# An antibody Fv against a MerR family regulatory protein

The binder covered a mixed patch of helices, loops and strand on a bacterial MerR helix-turn-helix regulatory protein. Its heavy chain lay across a loop and a nearby helix, while its light chain reached over an acidic helix toward the strands.

Target: MSTMQTELIIVSEYCQKCHIEPSFIEMLEEGGLINVRTEAGKHYLLVSELPNVERYSRMYYDLSINMEGIDAIHHMLERMDDMRREITSLRKQLLLFREREIEEADW

Starting Fv: VH: QVQLQQSGPELVRPGASVKMSCKASGYTFTRDHIHWVKQRPGQALEWIGMIFIGNGGTTLNQKFRGKATLNVDKSSNTAYMQLSSLTSEDSAVYYCARLNQKDGYWGQGTTLTVSS VL: DIQMTQSPASLSASVGETVTITCRASENVYNYLTWYQQKQGKSPQLLVYNADNLAEGVPSRFSGSGSGTQFSLKINSLQPEDFGGYFCQHSYKLPYTFGGGTKLEVK

Co-folded model of the target and the binder:
Amino acid sequence: MSTMQTELIIVSEYCQKCHIEPSFIEMLEEGGLINVRTEAGKHYLLVSELPNVERYSRMYYDLSINMEGIDAIHHMLERMDDMRREITSLRKQLLLFREREIEEADW
Amino acid sequence: QVQLQQSGPELVRPGASVKMSCKASGYTFTRDHIHWVKQRPGQALEWIGMIFIGNGGTTLNQKFRGKATLNVDKSSNTAYMQLSSLTSEDSAVYYCARLNQKDGYWGQGTTLTVSS
Amino acid sequence: DIQMTQSPASLSASVGETVTITCRASENVYNYLTWYQQKQGKSPQLLVYNADNLAEGVPSRFSGSGSGTQFSLKINSLQPEDFGGYFCQHSYKLPYTFGGGTKLEVK
């Protein structure tokens, strides 16, 4: 995360090349879906944010998903990440429990 | 070449409704919206709203809620705007436009005259 | 809503003069500002986008500048075809709003 936050791209130039309306980027930022930086009177996107911007732009422009739907999908993805982390944690606990049971059973 | 061809002038009585069209040619479904703008003499232009041809999704200026309704026909690449409960204040030239950065292309305008 | 205040409302000038038209935004619109020319009875034509980029086919005597809340359109060495209406528009967030316009007339 912190090692990839050094590169920036100008929002207006990115939008021009990708046929994205700058107001769409503003809507994503206001919804908390991306982070935008300001320097010298211009908006910049972190290069690390571009995959998310591309995903949301495909949802909106190519798949015709409205902003409310994109927000719902975002929350679902966050919940899925939470569940994946919990599964990983539970698997670690299960392995430790089974190792303890095997050690005790050698008695 | 991108062109936005709008329907012809309209003369209507107060209280009626009118529907005007904006046909895009030289361009099929894109990643931008068709915008609608009102122009009256002596006043700043007013943004009415926008519609995405891809899904018919609309965003209206709050000033025009209940006045304007935006629709699209994807098969003919045509956007429509309906104005209801017309008054003399609705007499104006109405434009459709693409307003994404260097894509500032406007239709020729549709003149609406509301008179008794 | 972001208010766009344009000045002057009218301007008289002679061929060969240099004129400047200004727009002020009531809040920061970054570089998301567009200038249009509109001749009497015609639809608007794009001059400048993103504050300082000339649209294709626009003579180099036109230039845009500014960012944030203050913007200018400058026309060097006026030509007969430059007389008409000019207005600005921001595209930072919805609703888009327009300046009140400037009528440029021959002296």

All structures and binding outcomes here were computed, and none was tested at the bench. H: and L: mark the binder's heavy and light chains, and unprefixed residues belong to the target. Numbering is sequential along each chain, rather than following an antibody scheme. Each round was built on the parent, the best design up to that point.

## The heavy chain around Q16 and E21

Round 1 made H:K102->Q in CDR-H3, where the lysine only grazed Q16. The variant was predicted to keep its affinity. The glutamine settled against Q16, but that contact apparently added little, and the parent stayed.

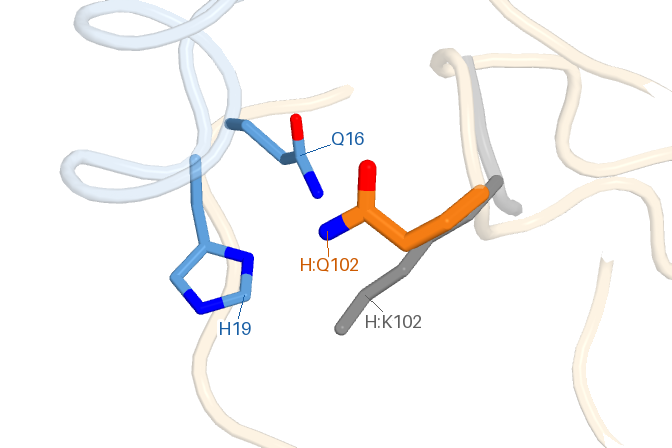
H:K102->Q near Q16 and H19, with the old side chain gray, the new one orange and target residues blue. The close-ups each come from a single predicted structure, whose polar contacts are dashed; some don't hold up in repeat predictions, and the text doesn't count them.

Round 2 paired H:D32->K with H:Q101->F. The aspartate had rested against E21, and the glutamine against Q16 and P22. One would expect this variant to bind more weakly than the parent. The lysine still met E21, and the phenylalanine spread over C15, Q16, I20 and P22, but the binder shifted, gaining contacts near Y60 and losing others at H19, E21 and T38. That displacement may have outweighed the extra packing, though neither substitution could be blamed alone.

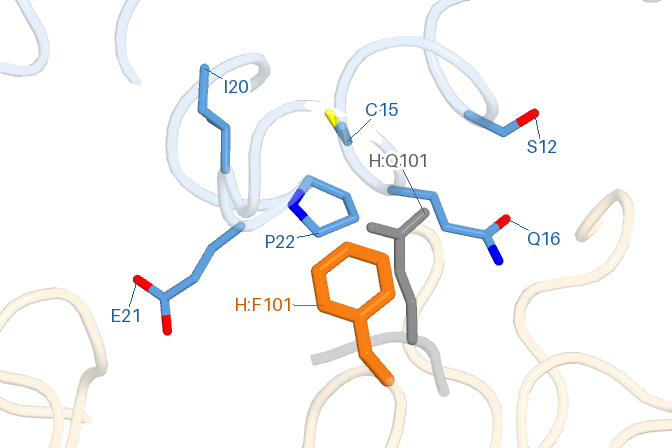
H:Q101->F among C15, Q16, I20 and P22.

Round 3 tried H:H33->Y in CDR-H1. The histidine lay against E21 and hydrogen-bonded to it through both side chain and backbone. The substitution likely disfavored complex formation severely. No reliable pose emerged, so I can only suspect that the longer tyrosine could not reproduce the histidine's polar fit.

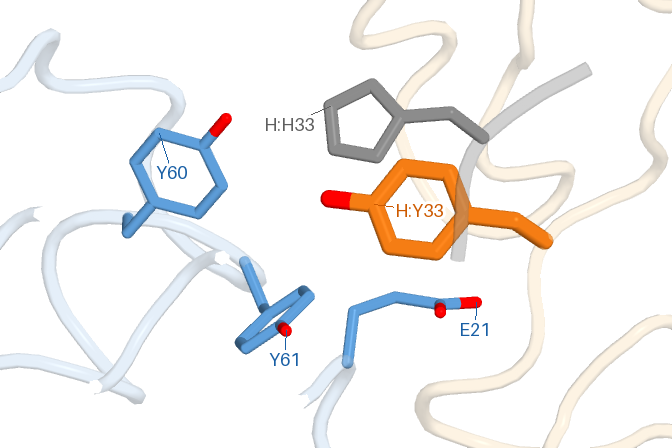
H:H33->Y with E21, Y60 and Y61.

Round 4 introduced H:N100->F in CDR-H3, replacing an asparagine that touched E21. By prediction, this mutant should bind more avidly than the parent, and it was carried forward. The phenylalanine kept the E21 contact and added I20, probably because a broad nonpolar ring covers isoleucine better than a small amide does.

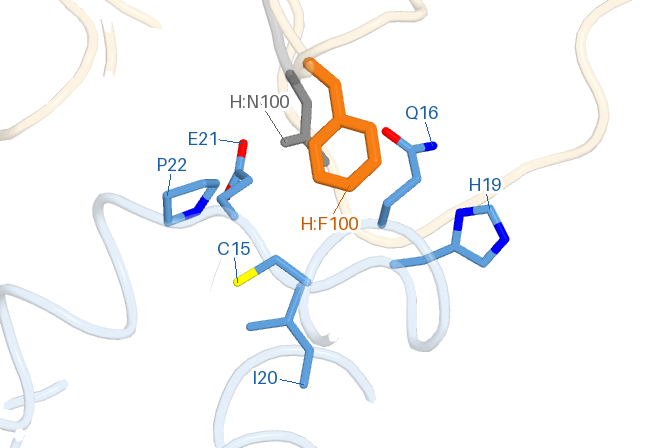
H:N100->F beside I20 and E21.

Round 5 made H:K102->D, where the lysine now had no stable target contact. I'd call this a predicted loser for binding. The aspartate touched and hydrogen-bonded to Q16, and H:Q101 and L:N31 also gained contacts, so the contacts did not explain the result. Since neutral glutamine had been tolerated, a negative charge near this acidic target may have been the problem.

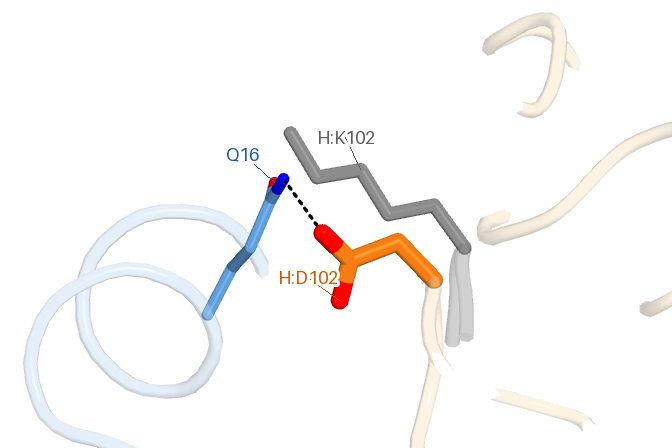
H:K102->D next to Q16.

## CDR-H2 at Y61 and CDR-L1 at the strands

Round 6 tested H:F52->L, at a CDR-H2 ring that leaned on Y61. The variant was a stronger predicted binder and became the parent. Leucine still packed against Y61, while H:N55 gave up packing on S64 and gained a hydrogen bond to the Y61 backbone. H:F29 also reached H19, and H:Q101 reached S12. The smaller hydrophobe may have let the heavy chain seat more closely.

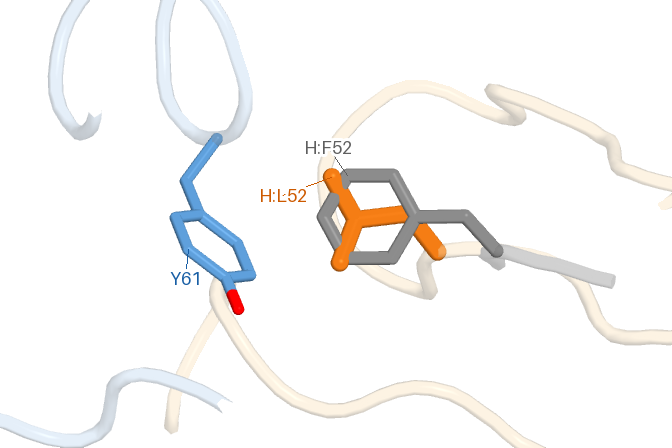
H:F52->L against Y61.

Round 7 combined H:Y27->N with L:Y30->F. The heavy-chain tyrosine had no lasting target contact, while the light-chain one lay across T38, G41 and H43. In the model, the double variant kept its affinity, and the parent stayed. H:N27 remained off the target, and L:F30 retained T38 and H43 but not G41. The ring seemed to matter more than its hydroxyl in this setting.

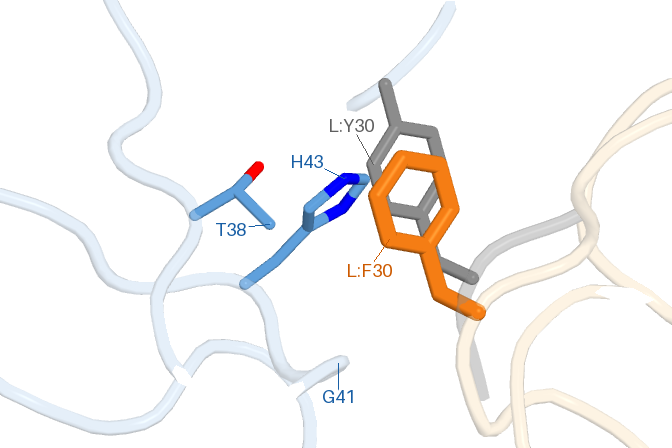
L:Y30->F over T38, G41 and H43.

Round 8 made H:N55->M, replacing the asparagine that hydrogen-bonded to S64 and the Y61 backbone. One would expect this variant to bind far more weakly than the parent. It had no dependable pose. Methionine lacks the amide's donor and acceptor, so the loss of those bonds was a plausible cause.

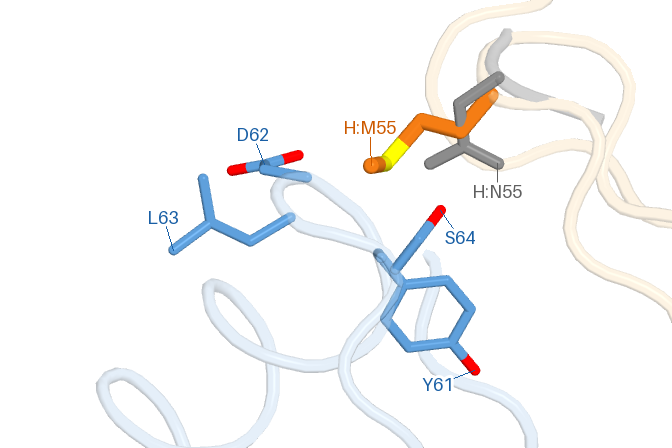
H:N55->M near Y61 and S64, with the variant laid onto the parent's pose.

## The contacts at E21, Y61 and P22

Round 9 tried H:H33->I at the histidine that touched and hydrogen-bonded to E21. The substitution likely disfavored complex formation. Isoleucine packed against E21 and Y61, and H:H35 picked up a hydrogen bond to E21, evidently without making up the loss. Together with the tyrosine result, this suggested that E21 preferred a compact polar partner at position 33.

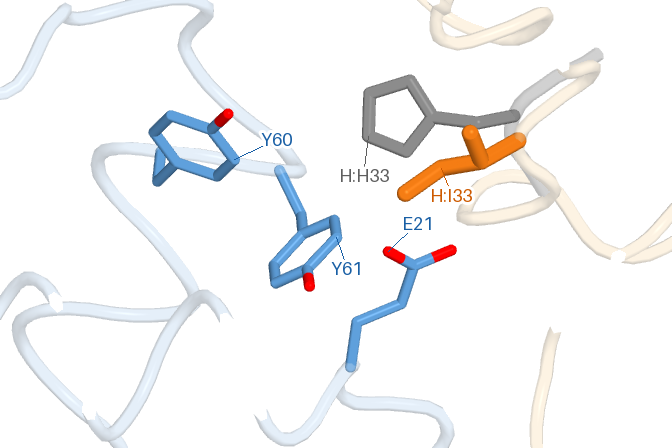
H:H33->I with E21, Y60 and Y61.

Round 10 joined H:N55->L to L:Y32->A, replacing the asparagine bonded to Y61 and S64 and the tyrosine resting on P22. As modelled, the mutant should bind much less avidly than the parent. The Fv adopted a different pose, with H:L55 on E13 and Y14 and L:A32 making no consistent contact. Removing two separate footholds may have unseated it, but their shares could not be separated.

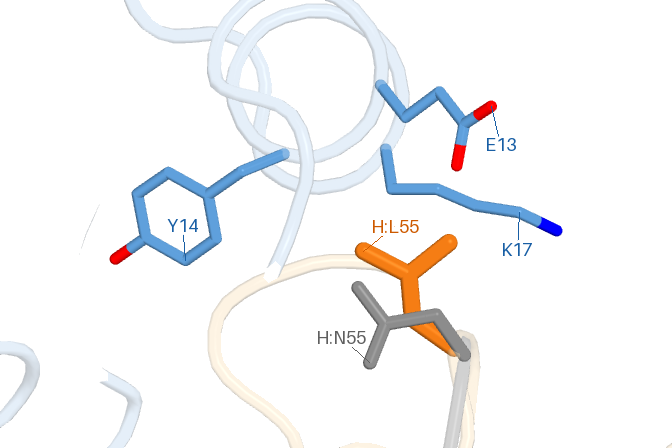
H:N55->L by E13, Y14 and K17, with the parent binder laid onto the new pose.

Round 11 changed that CDR-L1 tyrosine on P22 by itself, with L:Y32->T. I'd call it a loser for predicted binding. Threonine made no stable target contact, and a backbone hydrogen bond between L:N31 and G41 disappeared. Gains elsewhere, including a salt bridge from L:K93 to E30, did not compensate. The side chain was probably too small to cover the proline.

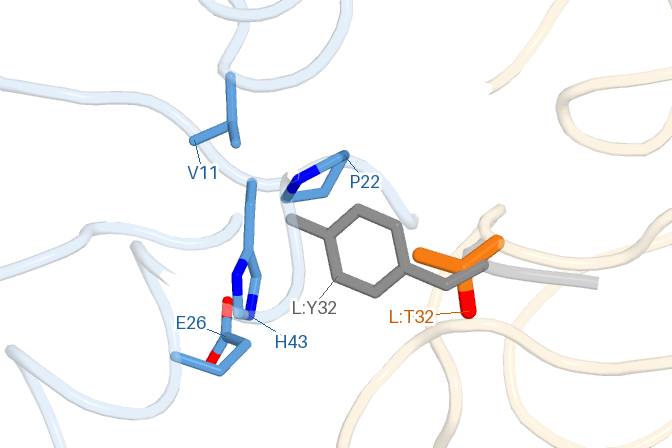
L:Y32->T near P22, E26 and H43.

Round 12 combined H:L52->M and L:Y32->E, at residues that packed against Y61 and P22 respectively. This variant was a far weaker binder in the prediction. No trustworthy pose was found. A glutamate near E26 could have been repelled, but the methionine was never tested alone and may have contributed.

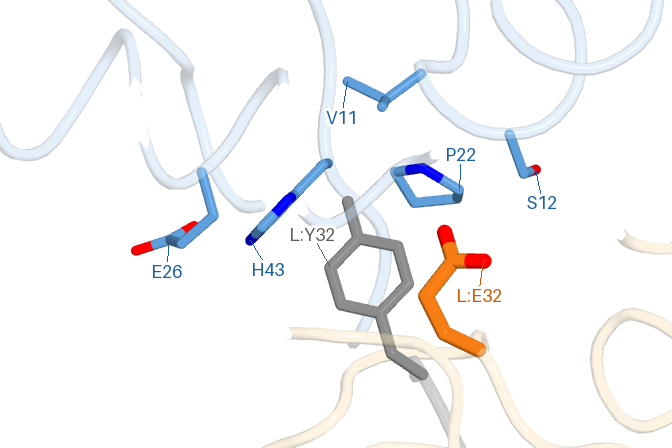
L:Y32->E with P22, E26 and H43.

Round 13 placed L:Y92->P in CDR-L3, where the tyrosine lay against E26. The variant was computed to lose affinity. Proline touched P22 and S23 instead, while L:Y32 lost P22 and L:Y96 lost its hydrogen bond to S23, despite some heavy-chain gains. Proline's constrained backbone may have disturbed the neighboring light-chain contacts.

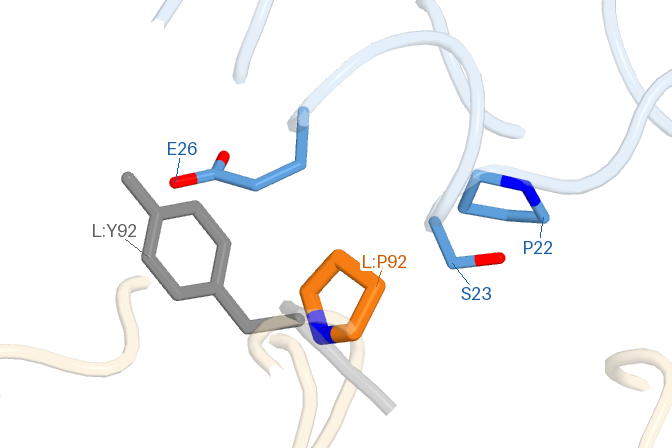
L:Y92->P beside P22, S23 and E26.

Round 14 tested H:N55->Y at the amide linking CDR-H2 to S64 and the Y61 backbone. One would expect this variant to bind much more weakly than the parent. The model could not place it with confidence. Tyrosine can hydrogen-bond, but its hydroxyl sits much farther out, so the site seemed to need asparagine's short reach as well as its polarity.

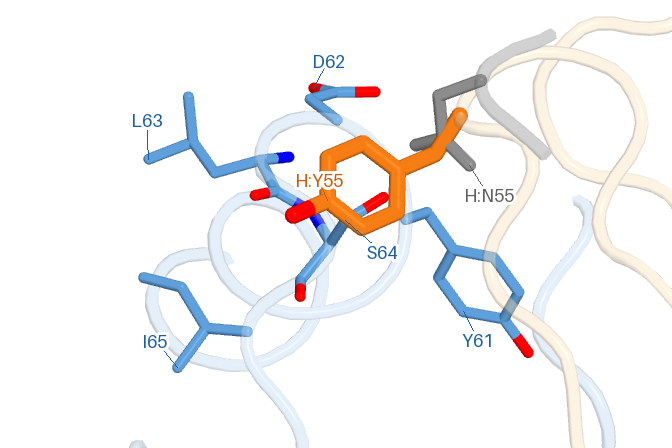
H:N55->Y near Y61 and S64, with the variant superimposed on the parent's pose.

## CDR-H1 at H19 and CDR-L1 at P22

Round 15 made H:R31->W. The arginine formed a salt bridge with D62, hydrogen-bonded to the C18 backbone and lay against Y61. The substitution likely disfavored complex formation. Tryptophan packed against H19 and Y61 but made neither polar interaction, and H:F29 lost H19. Aromatic surface was apparently a poor trade for the charge pair and hydrogen bond.

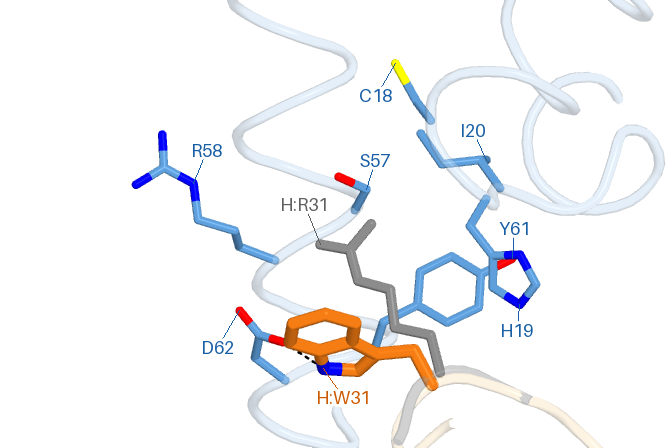
H:R31->W among C18, H19, Y61 and D62.

Round 16 tried H:Y27->F, at a tyrosine with no persistent target contact. On the computed evidence, the mutant should bind about as the parent did, and it was not kept. Phenylalanine also stayed off the target, consistent with this position lying outside the interface.

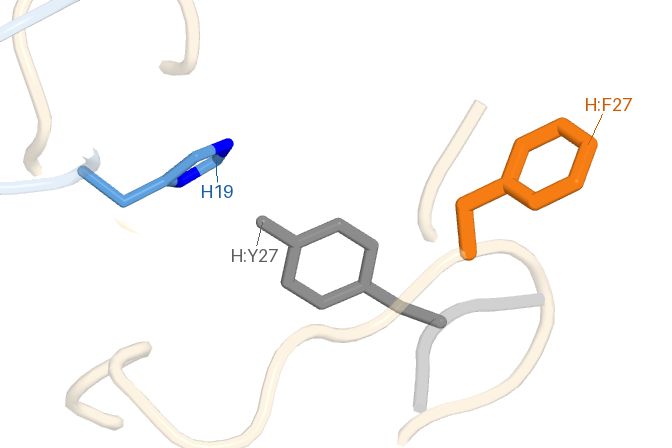
H:Y27->F with H19 shown.

Round 17 paired H:F29->L with L:Y32->I, replacing the rings that touched H19 and P22 respectively. I'd call the pair a predicted winner for binding, and it became the parent. Leucine kept H19, while isoleucine kept P22 and added S12. L:Y30 gained a hydrogen bond to T38, and H:Q101 traded its packing on S12 and P22, and a hydrogen bond to Q16, for packing on Q16. Isoleucine may have supplied the nonpolar reach that threonine lacked, although neither substitution could be credited alone.

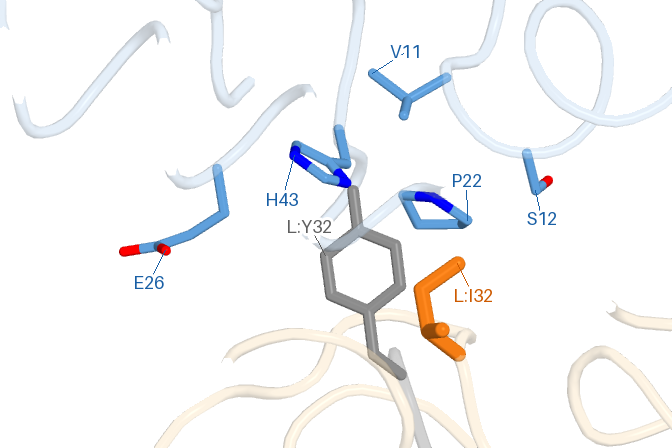
L:Y32->I against S12 and P22.

## What the target wants

The best design came from round 17 and carried H:F29->L, H:F52->L, H:N100->F and L:Y32->I. It was predicted to bind far better than the starting Fv, with a confidently modelled interface.

Final Fv: VH: QVQLQQSGPELVRPGASVKMSCKASGYTLTRDHIHWVKQRPGQALEWIGMILIGNGGTTLNQKFRGKATLNVDKSSNTAYMQLSSLTSEDSAVYYCARLFQKDGYWGQGTTLTVSS VL: DIQMTQSPASLSASVGETVTITCRASENVYNILTWYQQKQGKSPQLLVYNADNLAEGVPSRFSGSGSGTQFSLKINSLQPEDFGGYFCQHSYKLPYTFGGGTKLEVK

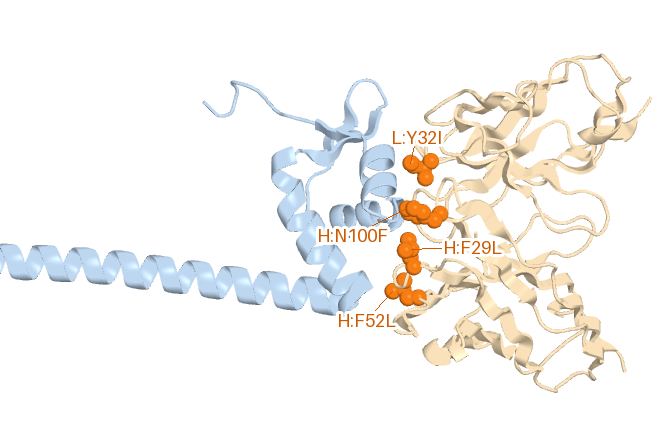
The final complex, with the target pale blue, the binder pale orange and side chains that differ from the start as orange spheres.

The predictions favored keeping three polar anchors: arginine at H:31 for D62, histidine at H:33 for E21, and asparagine at H:55 for the Y61 backbone beside S64. Around them they favored fitted nonpolar packing, with phenylalanine at H:100 over H19, I20 and E21, and leucine at H:52 on Y61. Leucine at H:29 on H19 and isoleucine at L:32 on S12 and P22 were favored as a pair.

The light chain also kept aromatics at L:30, over T38 and H43, and at L:92, on E26. Hydrogen bonds from L:N31 to S12 and from L:Y96 to S23 were present too, but those residues were never varied. H:27 appeared tolerant, and H:102 accepted a neutral amide.

The predictions argued against hydrophobic or aromatic replacements for the polar anchors, a side chain at L:32 too short to reach P22, proline at L:92, and added negative charge at H:102 or, less certainly, L:32. Extra contacts alone did not reliably improve predicted binding, particularly when they came at the expense of a well-placed polar bond.